Mutating a minibinder against thioredoxin

The target is thioredoxin from Lachnospiraceae: MAILHISENEFEKQVLESEKPVLLDFFATWCGPCQMLAKELEALDKEQEAFRIVKVDIDENPGLTRQWEISTVPTVFMIKDGQVKDKAVGFLPKQLLKQKMENLA

The starting design is a 74-residue minibinder: DYYYMFKIIEEMIKLFDEKEKEDFYKAAEEQKKVLEYLIKENAGDEEKIEEYIEYFMDFLYFNAAYILRKKANR

The site spans the target's W30, C31, G32 and P33, a loop from I70 to P74, and a largely hydrophobic stretch from V89 to L96. The binder meets it with its second and third helices. Every structure and outcome here is computed, not measured. Each variant is made from the best design so far, and mutated positions always belong to the binder.

When it comes to Y to G at position 66, predicted binding gets worse. This third-helix tyrosine rests against the target's W30, I58 and S71, whereas glycine only grazes S71. Removing the ring probably uncovers hydrophobic surface, so the starting design stays.

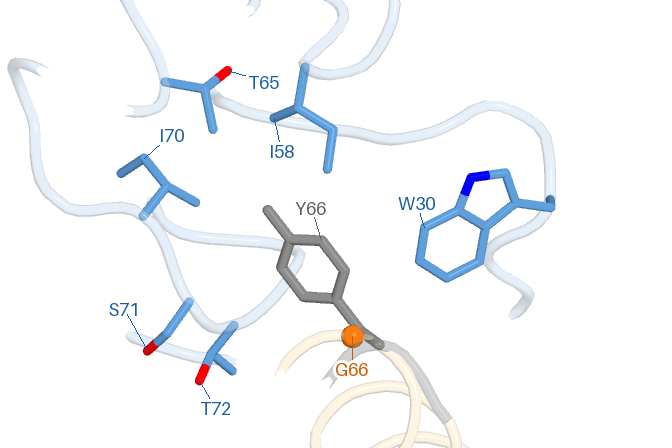
Y to G at position 66 near target W30, I58 and S71, with the old side chain gray, the new orange and the target's residues blue. Here and below, any dashes link polar atoms that lie close in one sampled model; a bond that most other predictions lack is treated as absent in the text.

What F to Q at position 62 and Y to W at position 66 produce is tighter predicted binding. Glutamine keeps phenylalanine's contact with target W30 but gives up C31 and P33. Tryptophan retains tyrosine's partners and adds target T65, I70, T72 and V73. Its broader ring plausibly fills this patch better, though the two effects cannot be separated. Binder R69 loses its salt bridge to target D59, yet both mutations carry forward.

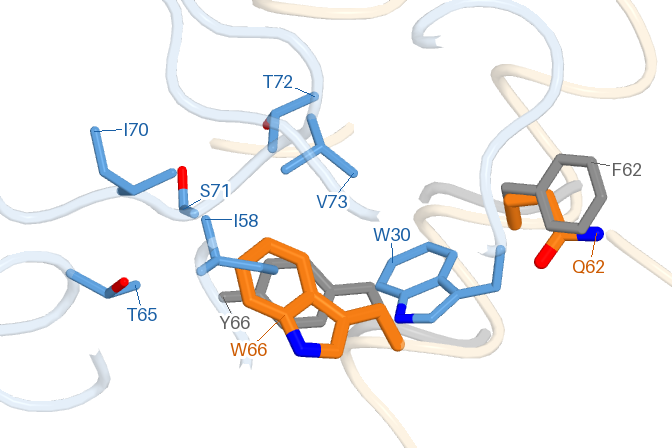
F to Q at position 62 and Y to W at position 66, near target W30, I58 and I70 to V73.

In terms of predicted binding, Q to V at position 31 makes the binder superior to the best design so far. This second-helix glutamine lies against target G90 and F91 and hydrogen-bonds to the F91 backbone. Valine meets target V89 instead, suggesting that a compact hydrophobic contact can outweigh a hydrogen bond. It is kept.

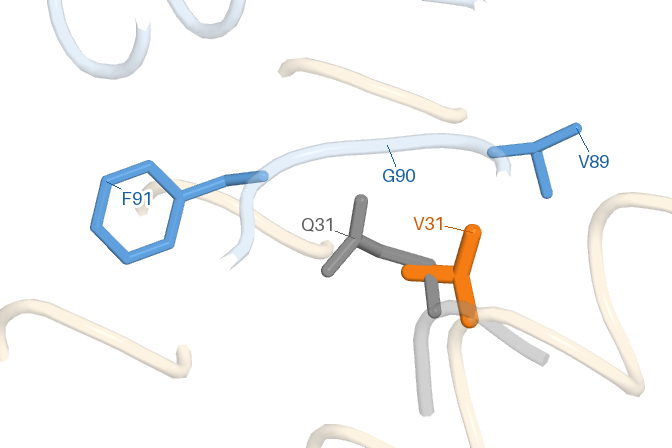
Q to V at position 31, near target V89, G90 and F91.

Consider Y to K at position 55 with N to V at position 63: binding is predicted to be far looser, and the binder cannot be placed reliably. Previously, tyrosine touches target M36 and F91, while asparagine sits against target T72 and V73 and hydrogen-bonds to the V73 backbone. Valine's side chain cannot make that bond, but either mutation could be responsible. Neither is kept.

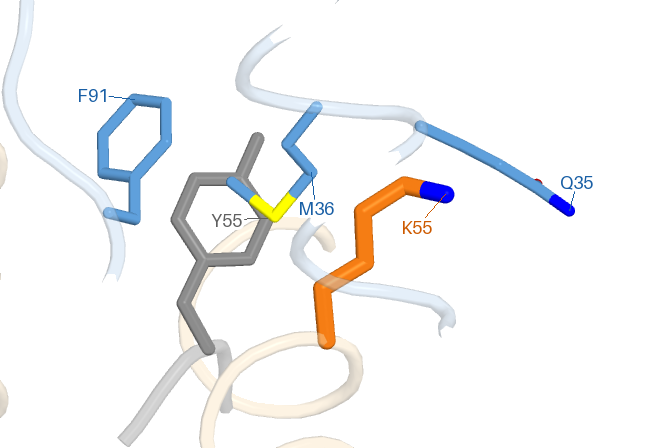
Y to K at position 55, near target Q35, M36 and F91.

If the binder takes F to G at position 59 and W to Y at position 66, it is expected to bind far less strongly. No convincing complex emerges, and both are discarded. The phenylalanine covers target T72, V73, P74 and G90, so removing it while shrinking the tryptophan probably strips much of the third helix's packing.

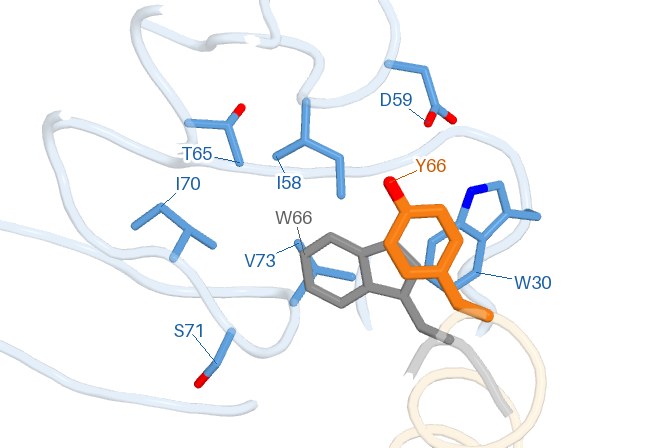
W to Y at position 66, near target W30, I58 and V73.

With V to F at position 34 and Y to I at position 55, predicted binding stays about where it was. The binder shifts: position 34 trades target L92 for M36 and F91, while position 55 leaves those two for P33. The new ring may compensate for the lost one. Neither is adopted.

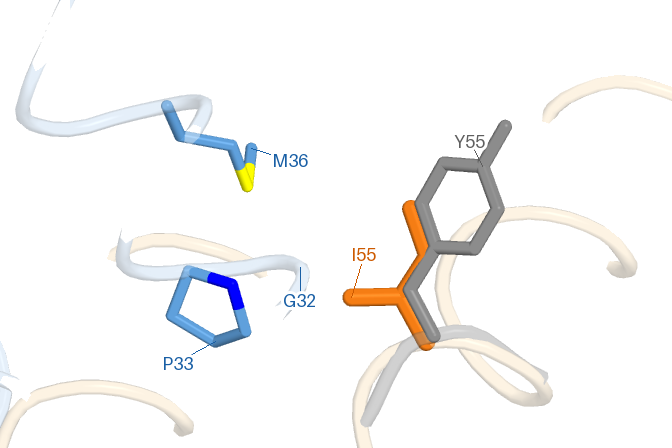
Y to I at position 55, near target G32, P33 and M36, with the old binder overlaid on the new pose.

V to F at position 34 with Y to F at position 37 produces far weaker predicted binding. Position 34 adds target P93 and L96 to its L92 contact, while position 37 loses its hold on L96. The larger residue may displace its neighbor, or the missing hydroxyl may matter. Both are dropped.

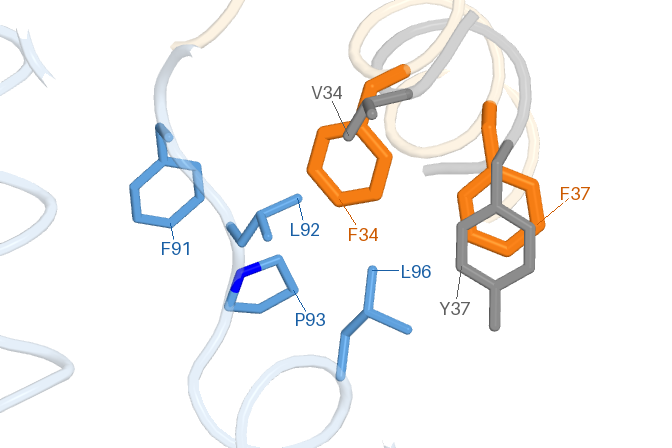
V to F at position 34 and Y to F at position 37, near target L92, P93 and L96.

For predicted binding, N to L at position 63 with K to R at position 70 makes the binder far inferior. Leucine touches target W30 and T72 but lacks the hydrogen bond to V73, and the binder shifts. Arginine bonds to the target's I70 backbone, where lysine only brushes S71, but apparently cannot compensate. Neither stays.

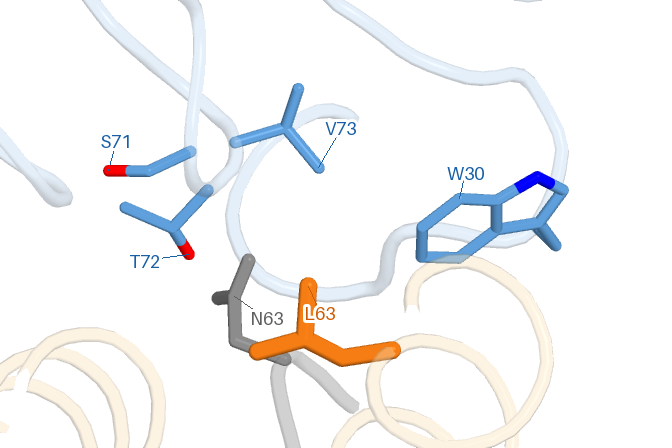
N to L at position 63, near target W30, T72 and V73.

Consider Y to G at position 55: binding is predicted to be tighter. Tyrosine leans on target M36 and F91, while glycine scarcely reaches P33 and M36. However, binder L38, F59 and W66 gain contacts with target F91, P33 and T65, respectively. Removing the side chain may let the helices settle closer. Glycine carries forward.

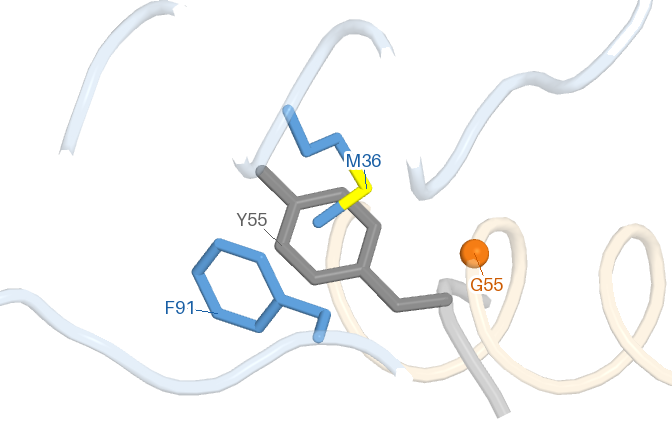
Y to G at position 55, near target M36 and F91.

If the binder takes Q to Y at position 62, it is expected to bind less strongly. Tyrosine reaches beyond target W30 to C31, G32 and P33, but binder D58 loses its hydrogen bond to the target's G32 backbone, and contacts with target P74 and L96 disappear. The ring may disturb the wider fit, so glutamine stays.

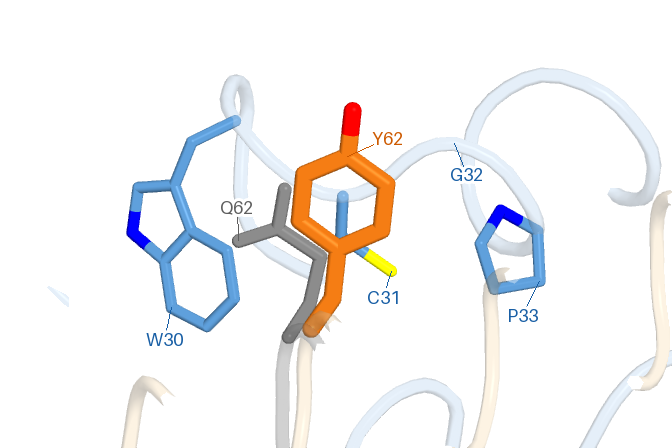
Q to Y at position 62, near target W30 to P33.

When it comes to Y to L at position 25, predicted binding stays about the same. Neither residue at this second-helix position makes a lasting contact with the target, and tyrosine remains.

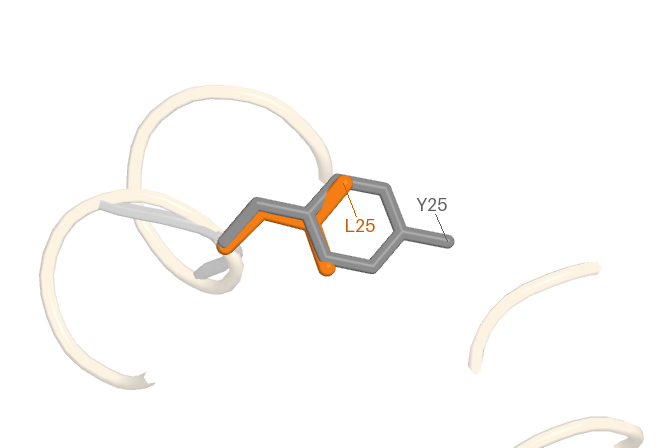
Y to L at position 25, with no target residue close enough to draw.

What K to E at position 26 produces is essentially unaltered predicted binding. Neither side chain engages the target consistently, which probably explains why reversing the charge matters so little. Lysine remains.

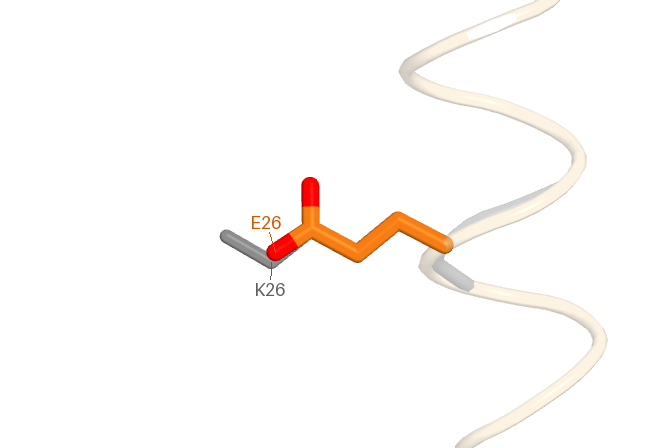
K to E at position 26, with no target residue close enough to draw.

In terms of predicted binding, E to A at position 30 with N to R at position 63 leaves the binder far inferior, with no dependable placement. The original residues hydrogen-bond to the target backbone at V89 and V73, respectively. Alanine has no polar side chain, and arginine is probably too long to replace asparagine. Both are discarded.

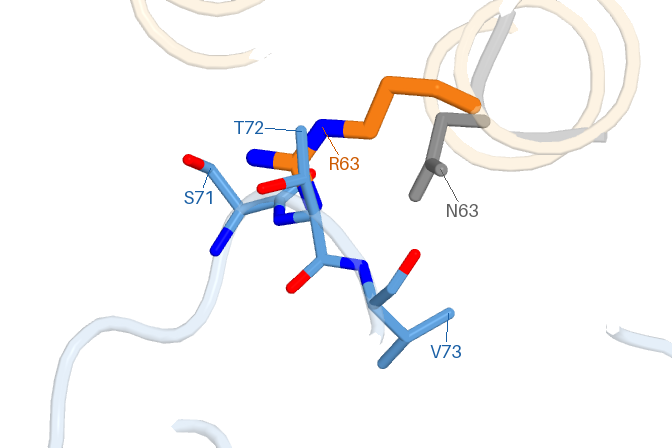
N to R at position 63, overlaid on the earlier pose near target S71, T72 and V73.

Consider K to Y at position 32 with K to R at position 70: predicted binding is practically indistinguishable from the best design so far. Position 32 has no steady target partner, and either residue at 70 only skims target I70 and S71. Neither is adopted. Arginine's apparent harmlessness here points to leucine at 63 as the likelier problem in their earlier pairing.

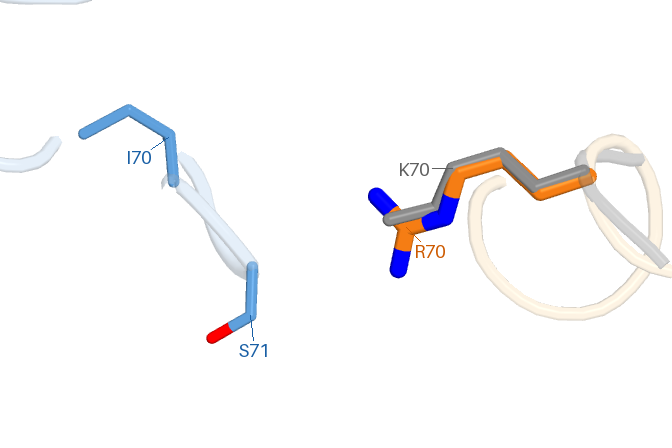
K to R at position 70, near target I70 and S71.

If the binder takes Y to M at position 37 and W to Q at position 66, it is expected to bind far less strongly, and its placement becomes uncertain. Glutamine probably cannot replace tryptophan's broad coverage of target W30, I58, T65 and I70 to V73, although losing the tyrosine against target L96 may contribute. Both are dropped.

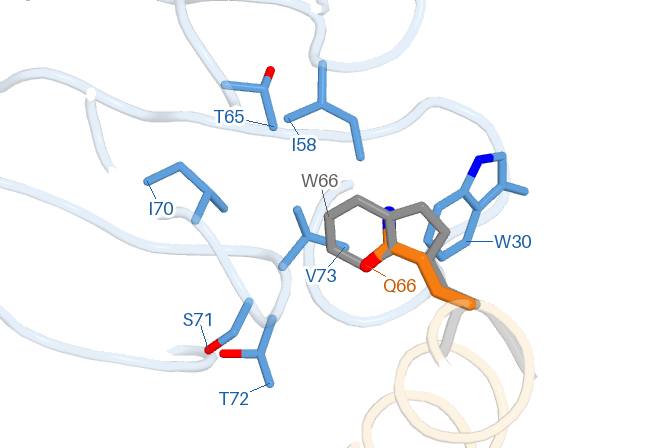
W to Q at position 66, overlaid on the earlier pose near target W30, I58 and I70 to V73.

With L to F at position 38, predicted binding gets far worse. Leucine fits against target F91 and P93, whereas phenylalanine keeps only P93, and contacts elsewhere with target G32, T65 and L96 are lost. Both side chains are hydrophobic, so shape is the likely issue. Leucine stays.

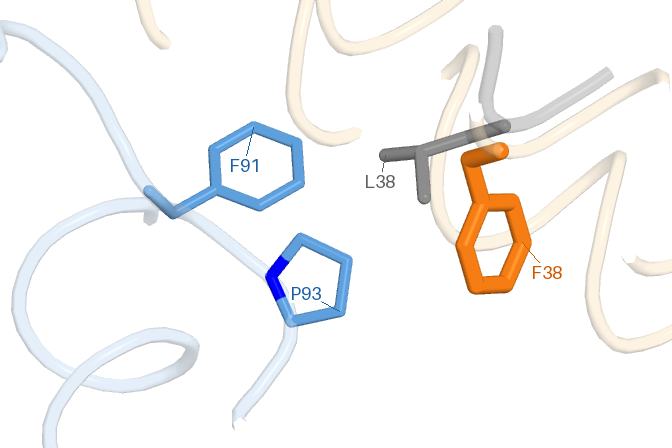
L to F at position 38, near target F91 and P93.

What F to D at position 59 and N to Q at position 63 produce is far weaker predicted binding, without a trustworthy complex. Aspartate would put a charge where the ring meets target P33, V73 and P74, and glutamine's extra length could misalign the hydrogen bond to V73. Either could explain the loss, and neither is kept.

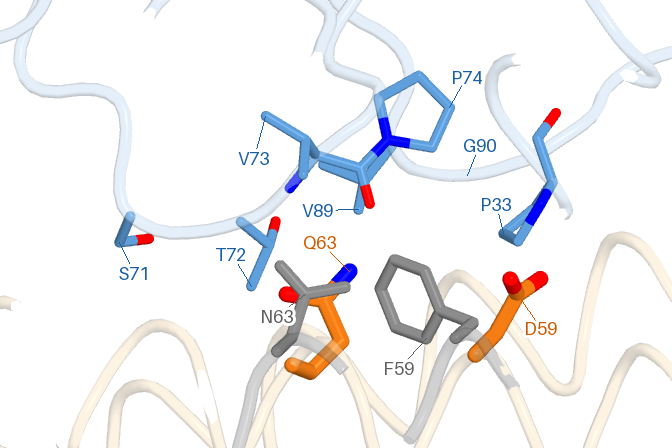
F to D at position 59 and N to Q at position 63, overlaid on the earlier pose near target P33, V73 and P74.

For predicted binding, F to K at position 59 alone makes the binder far inferior, with no reliable arrangement on the target. Phenylalanine nestles among target P33, T72, V73, P74 and G90, a mostly nonpolar surface where burying a charge is probably costly. It stays.

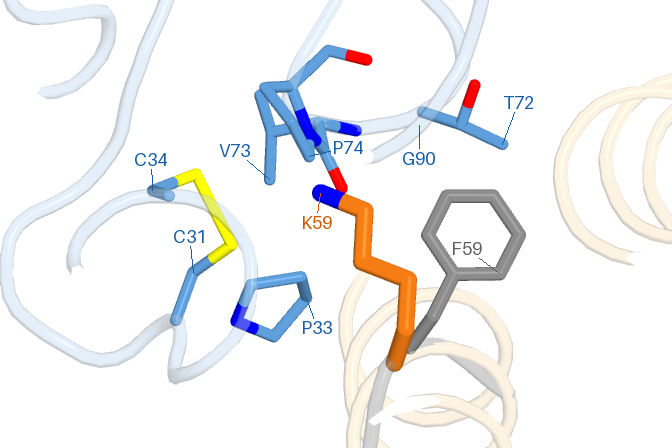
F to K at position 59, overlaid on the earlier pose near target P33, V73, P74 and G90.

Consider D to N at position 23: predicted binding is about unchanged. Both residues only brush target S71, so this peripheral charge seems unimportant. Aspartate remains.

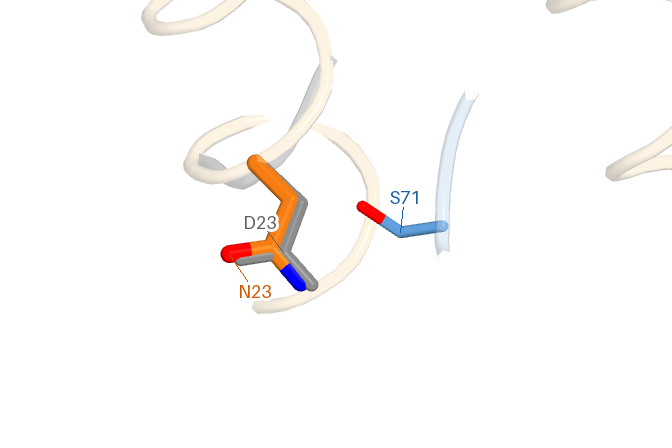
D to N at position 23, near target S71.

The best design overall, predicted to bind far better than the start, carries V31, G55, Q62 and W66: DYYYMFKIIEEMIKLFDEKEKEDFYKAAEEVKKVLEYLIKENAGDEEKIEEYIEGFMDFLYQNAAWILRKKANR

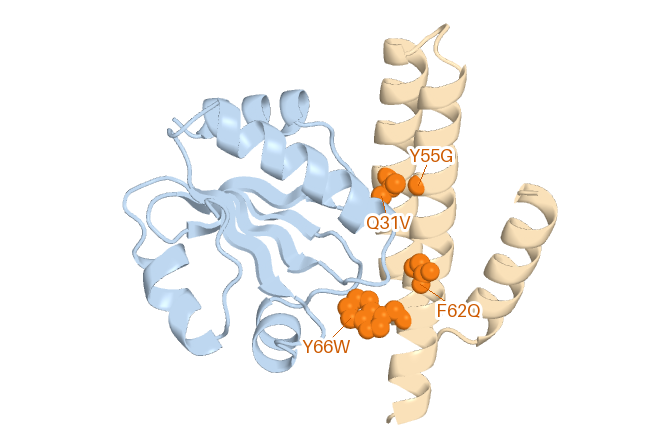
The final complex, with the target pale blue, the binder pale orange and side chains that differ from the start as orange spheres.

The predictions favor a third helix with two aromatic anchors: binder F59 against target P33, V73 and P74, and binder W66 across target W30, I58 and I70 to V73. Between them, binder N63 offers a short polar side chain to the target's V73 backbone. Every variant replacing it fares far worse, although each also carries another mutation. On the second helix, they favor modest hydrophobic side chains, binder V31, V34 and L38, along target V89 to P93, with binder E30 bonding to the V89 backbone and binder Y37 resting on target L96.

They also favor glycine over tyrosine at binder position 55 and glutamine over tyrosine at 62. They discourage a charge at 59, a small residue at 66 and phenylalanine at 38, while the mutations tried at 23, 25, 26, 32 and 70 offer no gain. Extra bulk appears useful only where it lets the rest of the interface stay seated.